# Ranking antibody variants against a KTSC domain-containing protein

Target, a KTSC domain-containing protein: MANILVTSYYSRWDLKEHKGRIAMYDSSNQLIENHLFSDPAEFQAVVSMLRNEKPLWYDTQVQHLRTGSEPVGEGENRMHEGV

Starting antibody Fv: VH: QVQLVQSGAEVKKPGASVKVSCKASGYTFTSDWMNWVRQAPRQGLEWMGMINPKDGETRYAQKFKDRVTMTRDTSTSTVYMELSSLRSEDTAVYYCARLAKNPEGLWLMDYWGQGTLVTVSS VL: DIVMTQTPLSLSVTPGQPASISCRSSESYLGKKSSASIYWYLHKPGQPPQLLIYLWDLRLSGVPDRFSGSGSGTDFTLKISRVEAEDVGVYYCMQERIYSRTFGGGTKVEIK

Here is the predicted structure of the unmutated complex.
Amino acid sequence: MANILVTSYYSRWDLKEHKGRIAMYDSSNQLIENHLFSDPAEFQAVVSMLRNEKPLWYDTQVQHLRTGSEPVGEGENRMHEGV
Amino acid sequence: QVQLVQSGAEVKKPGASVKVSCKASGYTFTSDWMNWVRQAPRQGLEWMGMINPKDGETRYAQKFKDRVTMTRDTSTSTVYMELSSLRSEDTAVYYCARLAKNPEGLWLMDYWGQGTLVTVSS
Amino acid sequence: DIVMTQTPLSLSVTPGQPASISCRSSESYLGKKSSASIYWYLHKPGQPPQLLIYLWDLRLSGVPDRFSGSGSGTDFTLKISRVEAEDVGVYYCMQERIYSRTFGGGTKVEIK
Repeated sequence: MANILVTSYYSRWDLKEHKGRIAMYDSSNQLIENHLFSDPAEFQAVVSMLRNEKPLWYDTQVQHLRTGSEPVGEGENRMHEGV
Repeated sequence: QVQLVQSGAEVKKPGASVKVSCKASGYTFTSDWMNWVRQAPRQGLEWMGMINPKDGETRYAQKFKDRVTMTRDTSTSTVYMELSSLRSEDTAVYYCARLAKNPEGLWLMDYWGQGTLVTVSS
Repeated sequence: DIVMTQTPLSLSVTPGQPASISCRSSESYLGKKSSASIYWYLHKPGQPPQLLIYLWDLRLSGVPDRFSGSGSGTDFTLKISRVEAEDVGVYYCMQERIYSRTFGGGTKVEIK
């Protein structure tokens, strides 16, 4: 199973040991990945993807967390009139 | 209250099949995968596989995949494990175990049936 | 498939003394960030297996604090700080992977 849709996650930052853990689950509540983090910036980057991106995919063969095609942020012009 | 009640003990001859049942109550039957784990006297605990009662999807341990079939009946809230081509090494206590969400939000096997002894002897 | 190797095969412990059980996973890939989804079970005669520790170091609610789990990489340890009569049984580690689970061979703990 190369690409699995991530539908929910659990995250924990251990304040005593200074380590993070993220568990990711599919739509059937099956564990896809349980990953350990020693770098707080890496942990935060992955939490940010999980919090902010939908859909989100996990490639179990290469351990890549992936978005789909995402638009680059830009102010929206509201042009709903006169077409 | 969550309960998992398994069928009674069975005695089988080599080459036969056995079908063990696990009736669930006290929760929404289709919400949680059901695992099957056996305890053999010399092998200890072995995970055999699991079934999703919602749609019948199964995942089998490689060791058992050619001999095990798991099914469910949603009308009776019952899962079944059938093991074919029995050998003396299959003598074991067979457990069903619910994969359930704990208060922290993680999915764990912490609810188990009482076990079913299957004895394979000639 | 993953192989989980437990040592020792058995322990005979004086009541009130500590016990330590080791579990090693055969799975090693892509370095030290491998999954640490390790669980510890106690199997007492005539009872279903009982979950004690999950995610290698978290104690299930209601499990006494004399039980602790630790480890890293492929090596994991269950410690009992003071063994009591009710702790007798066979202890198993289990590793969870994507859609699969593998138990260790077990460690029998007895009271002298």

The site spans target strands bearing Y10, R12, R21, Y25 and N34, and a target loop running from D26 to L31. The heavy chain meets the two tyrosines, the light chain faces the two arginines, and both reach the loop.

Binder residues are marked heavy or light and numbered sequentially along each chain, not by an antibody scheme. All structures and binding changes here are computed, and none has been checked by experiment. Each round is compared with the parent, the best design so far.

## Round 1: heavy M50→I

Q: Would I regret ordering heavy M50→I?

A: Probably, since predicted binding gets worse. Heavy M50, in CDR-H2, rests against target Q30. A shorter, branched isoleucine may not reach as well, but the variant yields no reliable structure to check this against. Methionine stays.

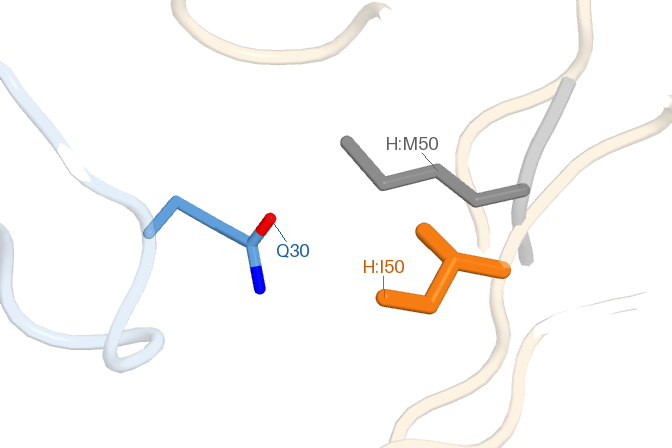
Heavy M50→I beside target Q30, with the old side chain gray, the new one orange and the target blue. Only one of the repeated predictions is pictured each time, with dashes for its possible hydrogen bonds; only those that persist from model to model count as bonds in the text.

## Round 2: heavy E104→M and light L55→R

Q: Do heavy E104→M and light L55→R leave the antibody with a stronger or weaker hold on the target?

A: Far weaker, by prediction. In the parent, heavy E104 in CDR-H3 touches and hydrogen-bonds to target Y10. Light L55 in CDR-L2 lies against target R21 and N34, its backbone bonding to the former. The variant cannot be placed with confidence, but methionine gives up a polar group and arginine may be repelled by target R21. Neither is kept.

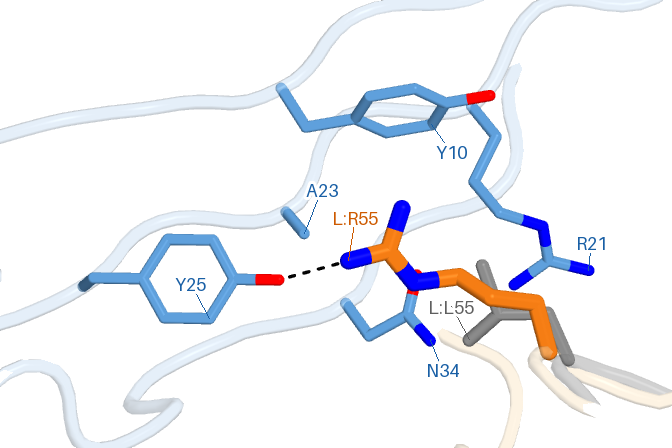
Light L55→R among target Y10, R21, Y25 and N34.

## Round 3: light L55→R

Q: What does light L55→R alone do to complex formation?

A: It is predicted to disfavor it, so the parent stands. Again there is no dependable structure, though a long, positive side chain seems ill suited beside target R21. The loss is smaller than in round 2, suggesting that heavy E104→M adds a cost in that pair.

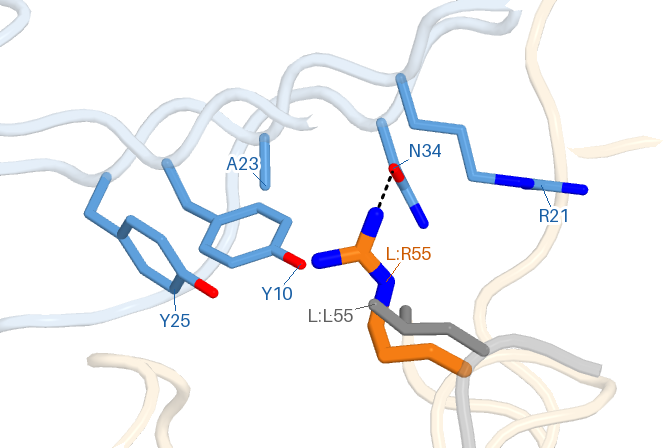
Light L55→R with target Y10, R21, A23, Y25 and N34.

## Round 4: heavy L99→Y and heavy W107→Y

Q: Are heavy L99→Y and heavy W107→Y likely to reinforce the interaction?

A: Yes, it is predicted to strengthen. In CDR-H3, heavy L99 only grazes target N29 and Q30, whereas the larger tyrosine settles against Q30. Heavy Y107 keeps tryptophan's contacts with target Y25 and N29 and adds a hydrogen bond to N29. Light R101 also gains one to target Q30. Fuller coverage of this amide-rich loop may explain the gain, though neither mutation is tested alone. Both enter the parent.

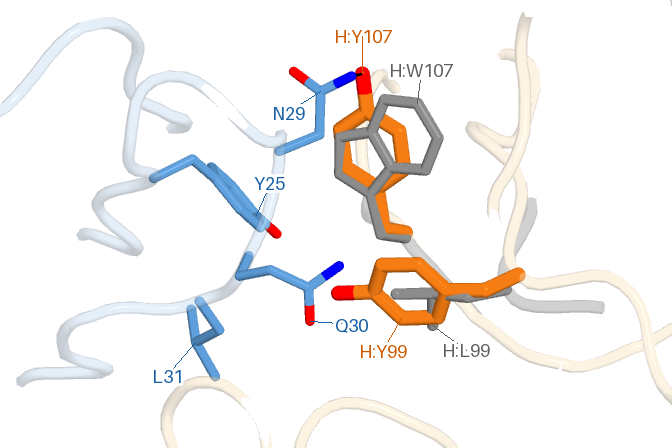
Heavy L99→Y and W107→Y with target Y25, N29, Q30 and L31.

## Round 5: heavy L106→E and light R97→Y

Q: Is heavy L106→E with light R97→Y an order I'd regret?

A: Probably, as modelled binding weakens. Heavy E106 retains leucine's contact with target Y10 and adds a salt bridge to target R21. Light R97 in CDR-L3 brushes target L31, while its replacement finds no lasting partner. The contacts do not explain the loss, though stripping water from glutamate may cost more than the bridge repays. Both are dropped.

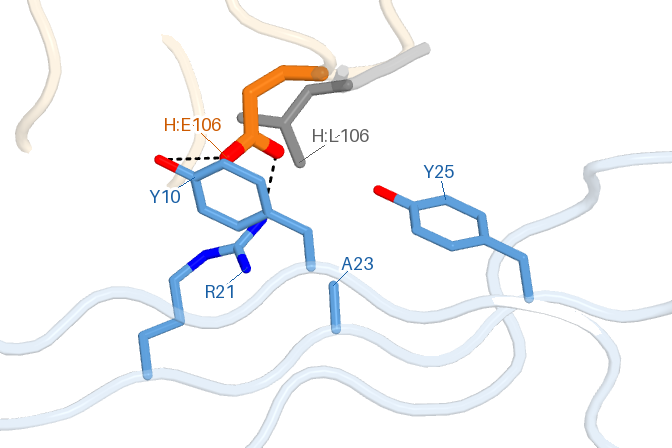
Heavy L106→E with target Y10, R21, A23 and Y25.

## Round 6: heavy Y99→T and heavy L106→K

Q: With heavy Y99→T and heavy L106→K, does the antibody fare better or worse than the parent?

A: Worse, in the prediction. The small threonine scarcely reaches target Q30, where tyrosine makes good contact. Heavy K106 still meets target Y10 but brings positive charge toward the target's arginines. Either could be responsible, and the parent is unchanged.

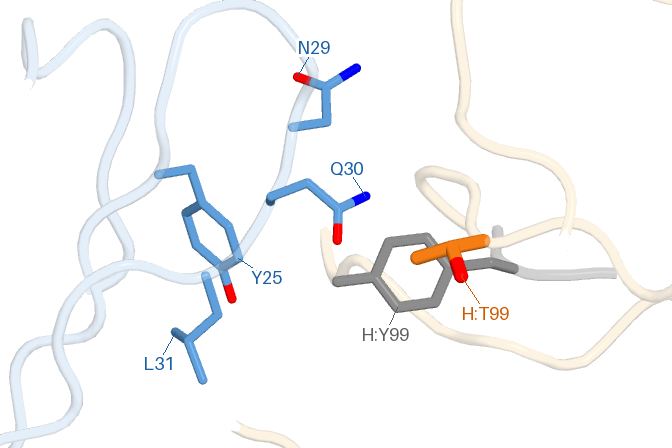
Heavy Y99→T with target Y25, N29, Q30 and L31.

## Round 7: light Y29→R

Q: How does light Y29→R affect complex formation?

A: It is predicted to make little difference. Light Y29 in CDR-L1 only skims target I32 and T60. Arginine hydrogen-bonds to the backbone of target T60, and light K33 and S34 gain bonds to target L36 and Q63, respectively. These may merely replace bonds to water. The parent keeps tyrosine.

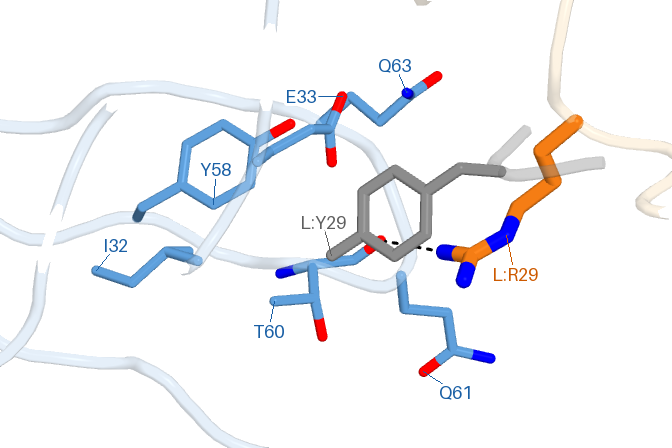
Light Y29→R with target residues including I32, T60 and Q63.

## Round 8: light Y99→D

Q: Is light Y99→D likely to reinforce the interaction?

A: No, predicted binding stays about level. Light Y99 in CDR-L3 hydrogen-bonds to target D26 and lies along target D26, S28 and Q30, whereas aspartate holds no stable contact. There may be compensation, as heavy Y99 gains a bond to the backbone of target N29 and light I98 meets target Q30. The mutation is not carried forward.

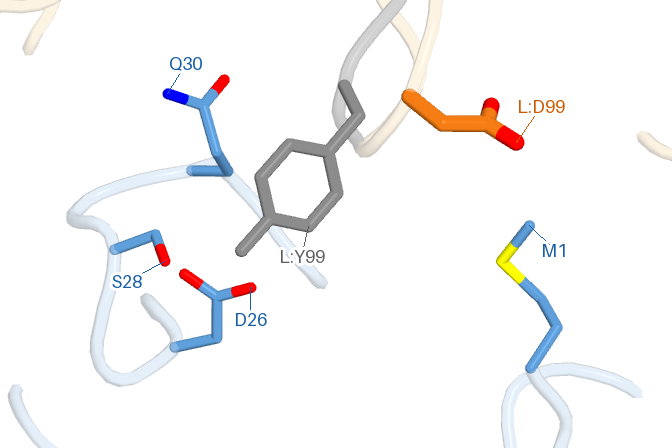
Light Y99→D with target D26, S28 and Q30.

## Round 9: light D57→G and light Y99→R

Q: Would I be sorry to order light D57→G with light Y99→R?

A: Probably, because computed binding declines. Glycine removes the salt bridge from light D57 in CDR-L2 to target R12, although heavy E104 picks up that arginine. Light R99 trades tyrosine's hydrogen bond to target D26 for a salt bridge, touches target I4 and Q30, and bonds backbone to backbone with target L31. Losing the aspartate, or loosening its loop, may outweigh these gains. Neither is kept.

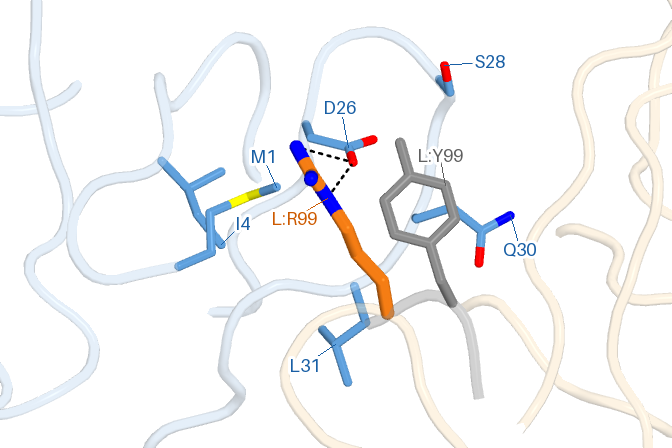
Light Y99→R with target I4, D26, Q30 and L31.

## Round 10: heavy Y107→W and light W56→D

Q: With heavy Y107→W and light W56→D, does the antibody hold the target more or less tightly than the parent does?

A: More tightly, as modelled. The restored heavy W107 still contacts target Y25 and N29, without tyrosine's hydrogen bond, while heavy Y99 gains a bond to the backbone of target N29. Light W56 leans on target R21 and L36. Aspartate gives up the latter, but salt-bridges to target R21 and hydrogen-bonds to target N34. Charge pairing or reduced bulk could help, but the two mutations' effects cannot be separated. This becomes the parent.

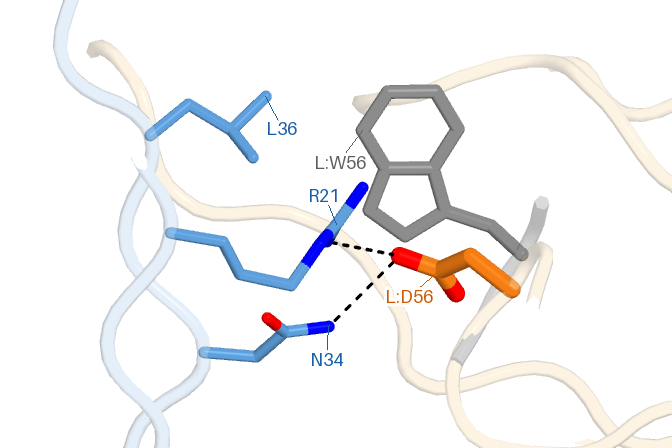
Light W56→D with target R21, N34 and L36.

## Round 11: light D56→L

Q: What is the outcome of light D56→L for complex formation?

A: Formation is predicted to be favored. Leucine abandons aspartate's bonds to target R21 and N34 and only grazes target L36, so its own contacts do not explain the gain. Other contacts rearrange: light L55 loses packing against target Y10 and R21, and light D57 releases target R12. Heavy E104 now bridges to that arginine and hydrogen-bonds to target Y10. The benefit may lie in this new network. Leucine joins the parent.

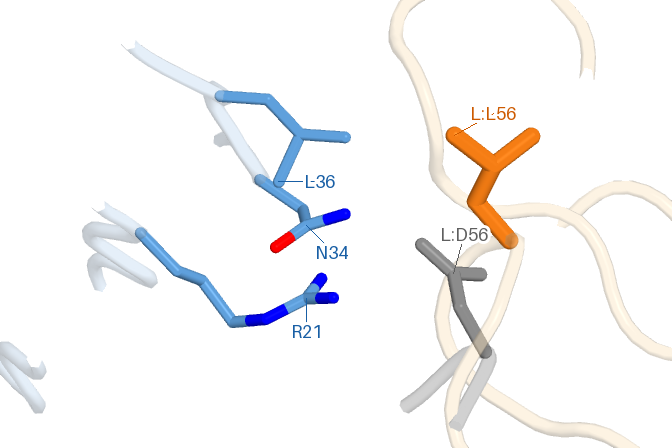
Light D56→L with target R21, N34 and L36.

## Round 12: heavy L106→H

Q: Is heavy L106→H likely to strengthen the interaction?

A: No, it is predicted to undermine it. Histidine touches target Y10 as leucine does, but heavy E104 loses its hold on target Y10 and R12. The polar ring may disturb this part of CDR-H3. Leucine stays.

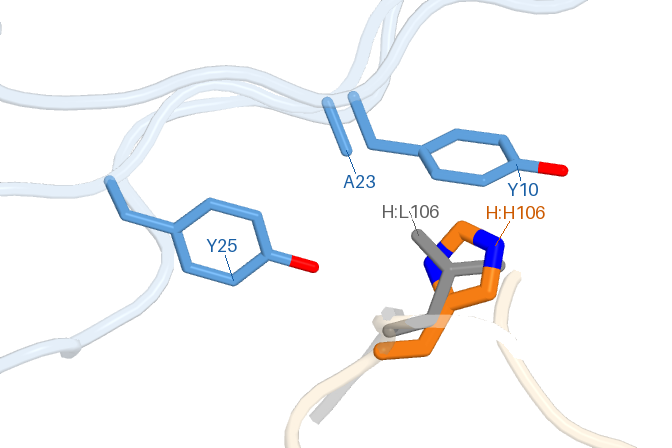
Heavy L106→H with target Y10, A23 and Y25.

## Round 13: light Y29→F

Q: Would I regret ordering light Y29→F?

A: Not really, as predicted binding is about the same. Neither ring stays in touch with the target, so the hydroxyl probably matters little. The parent is retained.

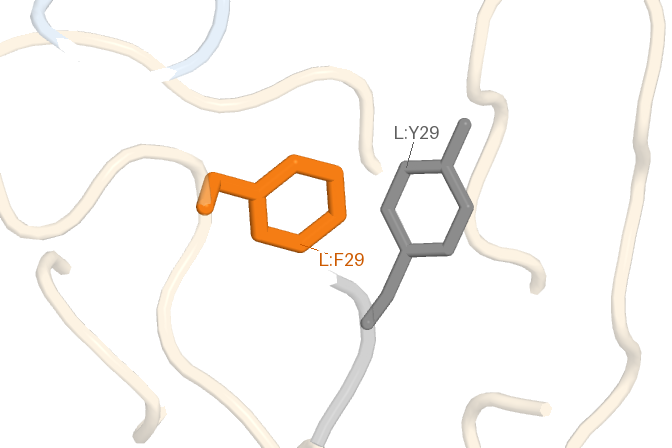
Light Y29→F, with the old binder overlaid on the new pose and no target residue near enough to draw.

## Round 14: heavy W107→P and light L55→N

Q: Is the antibody a better or a worse binder after heavy W107→P and light L55→N?

A: It is predicted to be far worse. Proline, which lacks a backbone NH, still touches target Y25 but loses tryptophan's backbone bond to it and the contact with target N29. Light N55 hydrogen-bonds to target N34 but lacks leucine's backbone bond to target R21. The binder shifts, and heavy E104 leaves target Y10. Those backbone bonds may hold the antibody in register. Both mutations are discarded.

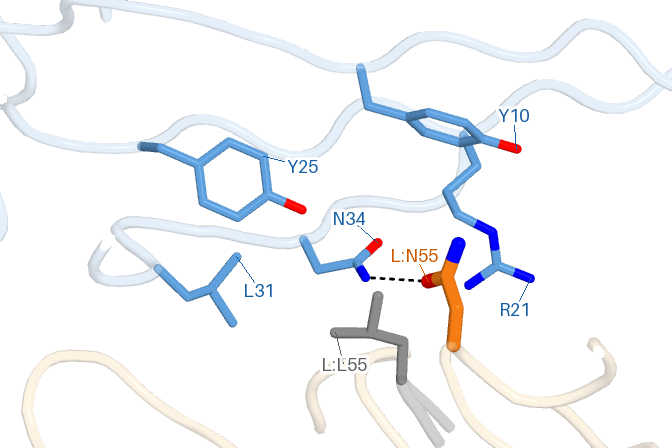
Light L55→N with target Y10, R21, Y25 and N34.

## Round 15: light L55→I and light L58→D

Q: How do light L55→I and light L58→D affect complex formation?

A: They are predicted to disfavor it. Light I55 keeps the backbone bond to target R21 and still touches target N34, but no longer bonds to it. Light D58 exchanges leucine's packing against target R21 for salt bridges to target R12 and R21. The added charge pairs apparently fail to offset the losses, and the parent stands.

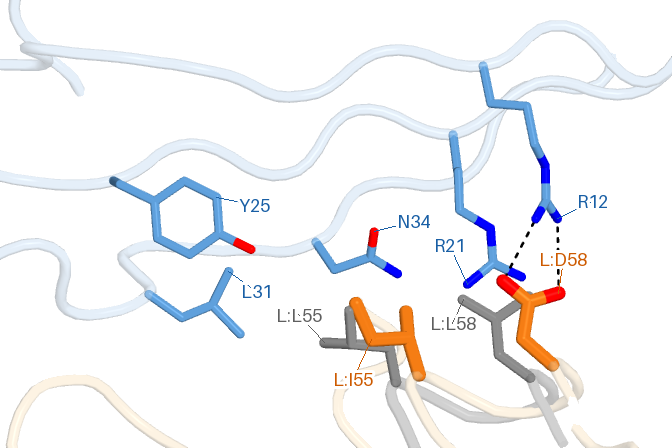
Light L55→I and L58→D with target R12, R21 and N34.

## Round 16: light Y39→L and light D57→I

Q: Are light Y39→L and light D57→I likely to reinforce the interaction?

A: No, predicted binding falls sharply. In the parent, light Y39 brushes target L31 and light D57 now salt-bridges to target R21. Isoleucine cannot make that bridge, and the tyrosine may support nearby loops, but without a trustworthy structure the cause remains open. Neither is kept.

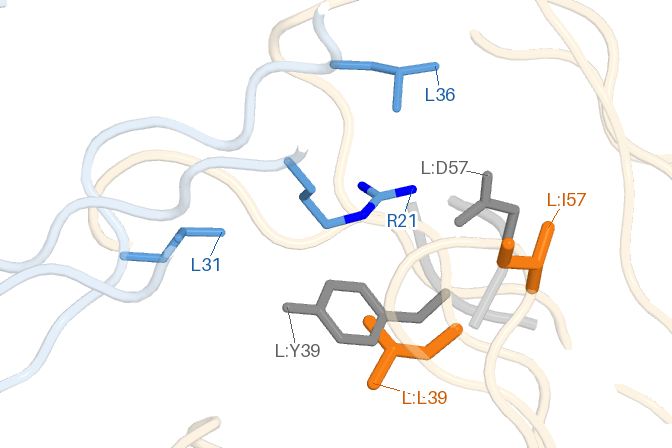
Light Y39→L and D57→I with target R21, L31 and L36.

## Round 17: light D57→Y and light Y99→F

Q: Is light D57→Y with light Y99→F an order I'd regret?

A: Probably, as computed binding is much worse. Light Y57 replaces the salt bridge to target R21 with a hydrogen bond, and light L55 loses its backbone bond to target N34. Light F99 keeps target Q30 but loses target D26. Since round 8 tolerates losing that tyrosine in an earlier parent, light D57→Y is the likelier cause, though it is not isolated. The parent stays.

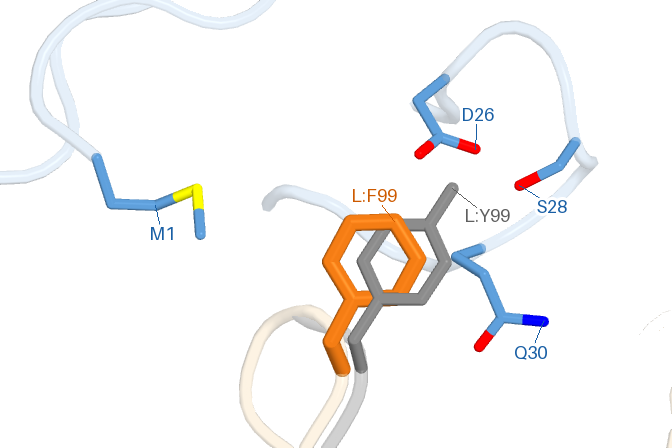
Light Y99→F with target D26, S28 and Q30.

## What this target wants from a binder

The best design comes from round 11. It differs from the start by heavy L99→Y and light W56→L and is predicted to bind far better, with moderate confidence in its modelled interface.

Its sequence: VH: QVQLVQSGAEVKKPGASVKVSCKASGYTFTSDWMNWVRQAPRQGLEWMGMINPKDGETRYAQKFKDRVTMTRDTSTSTVYMELSSLRSEDTAVYYCARYAKNPEGLWLMDYWGQGTLVTVSS VL: DIVMTQTPLSLSVTPGQPASISCRSSESYLGKKSSASIYWYLHKPGQPPQLLIYLLDLRLSGVPDRFSGSGSGTDFTLKISRVEAEDVGVYYCMQERIYSRTFGGGTKVEIK

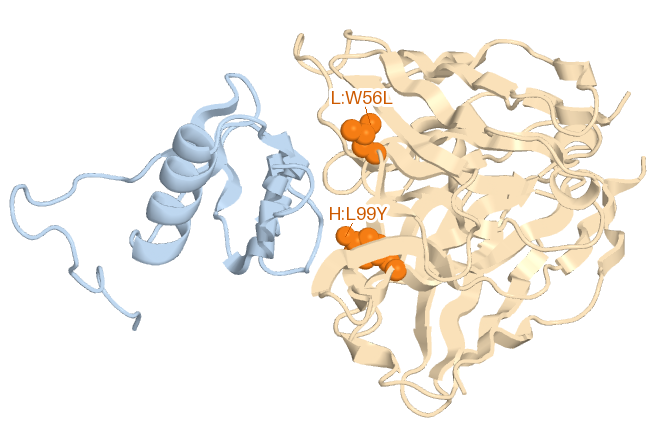
The final complex, with the target pale blue, the binder pale orange, and heavy L99→Y and light W56→L as orange spheres.

Around target Y25 and the adjoining loop, the predictions favor large side chains: methionine at heavy 50 and aromatics at heavy 99 and 107, alongside the untested heavy W33. At target Y10 they favor a nonpolar leucine at heavy 106 and glutamate at heavy 104, which also reaches target R12.

Facing target R21 and N34, they favor leucines at light 55, 56 and 58 around a single aspartate at light 57, with the backbone bonds of light 55 intact. The evidence for heavy 99, 104 and 107 and light 57 and 58 comes only from paired mutations. Light 29 tolerates both substitutions tried, and light 99 accepts aspartate.

The predictions argue against arginine at light 55, charged or polar residues at heavy 106, proline at heavy 107 and removing the acid at light 57. They favor preserving packing and backbone hydrogen bonds over simply adding salt bridges.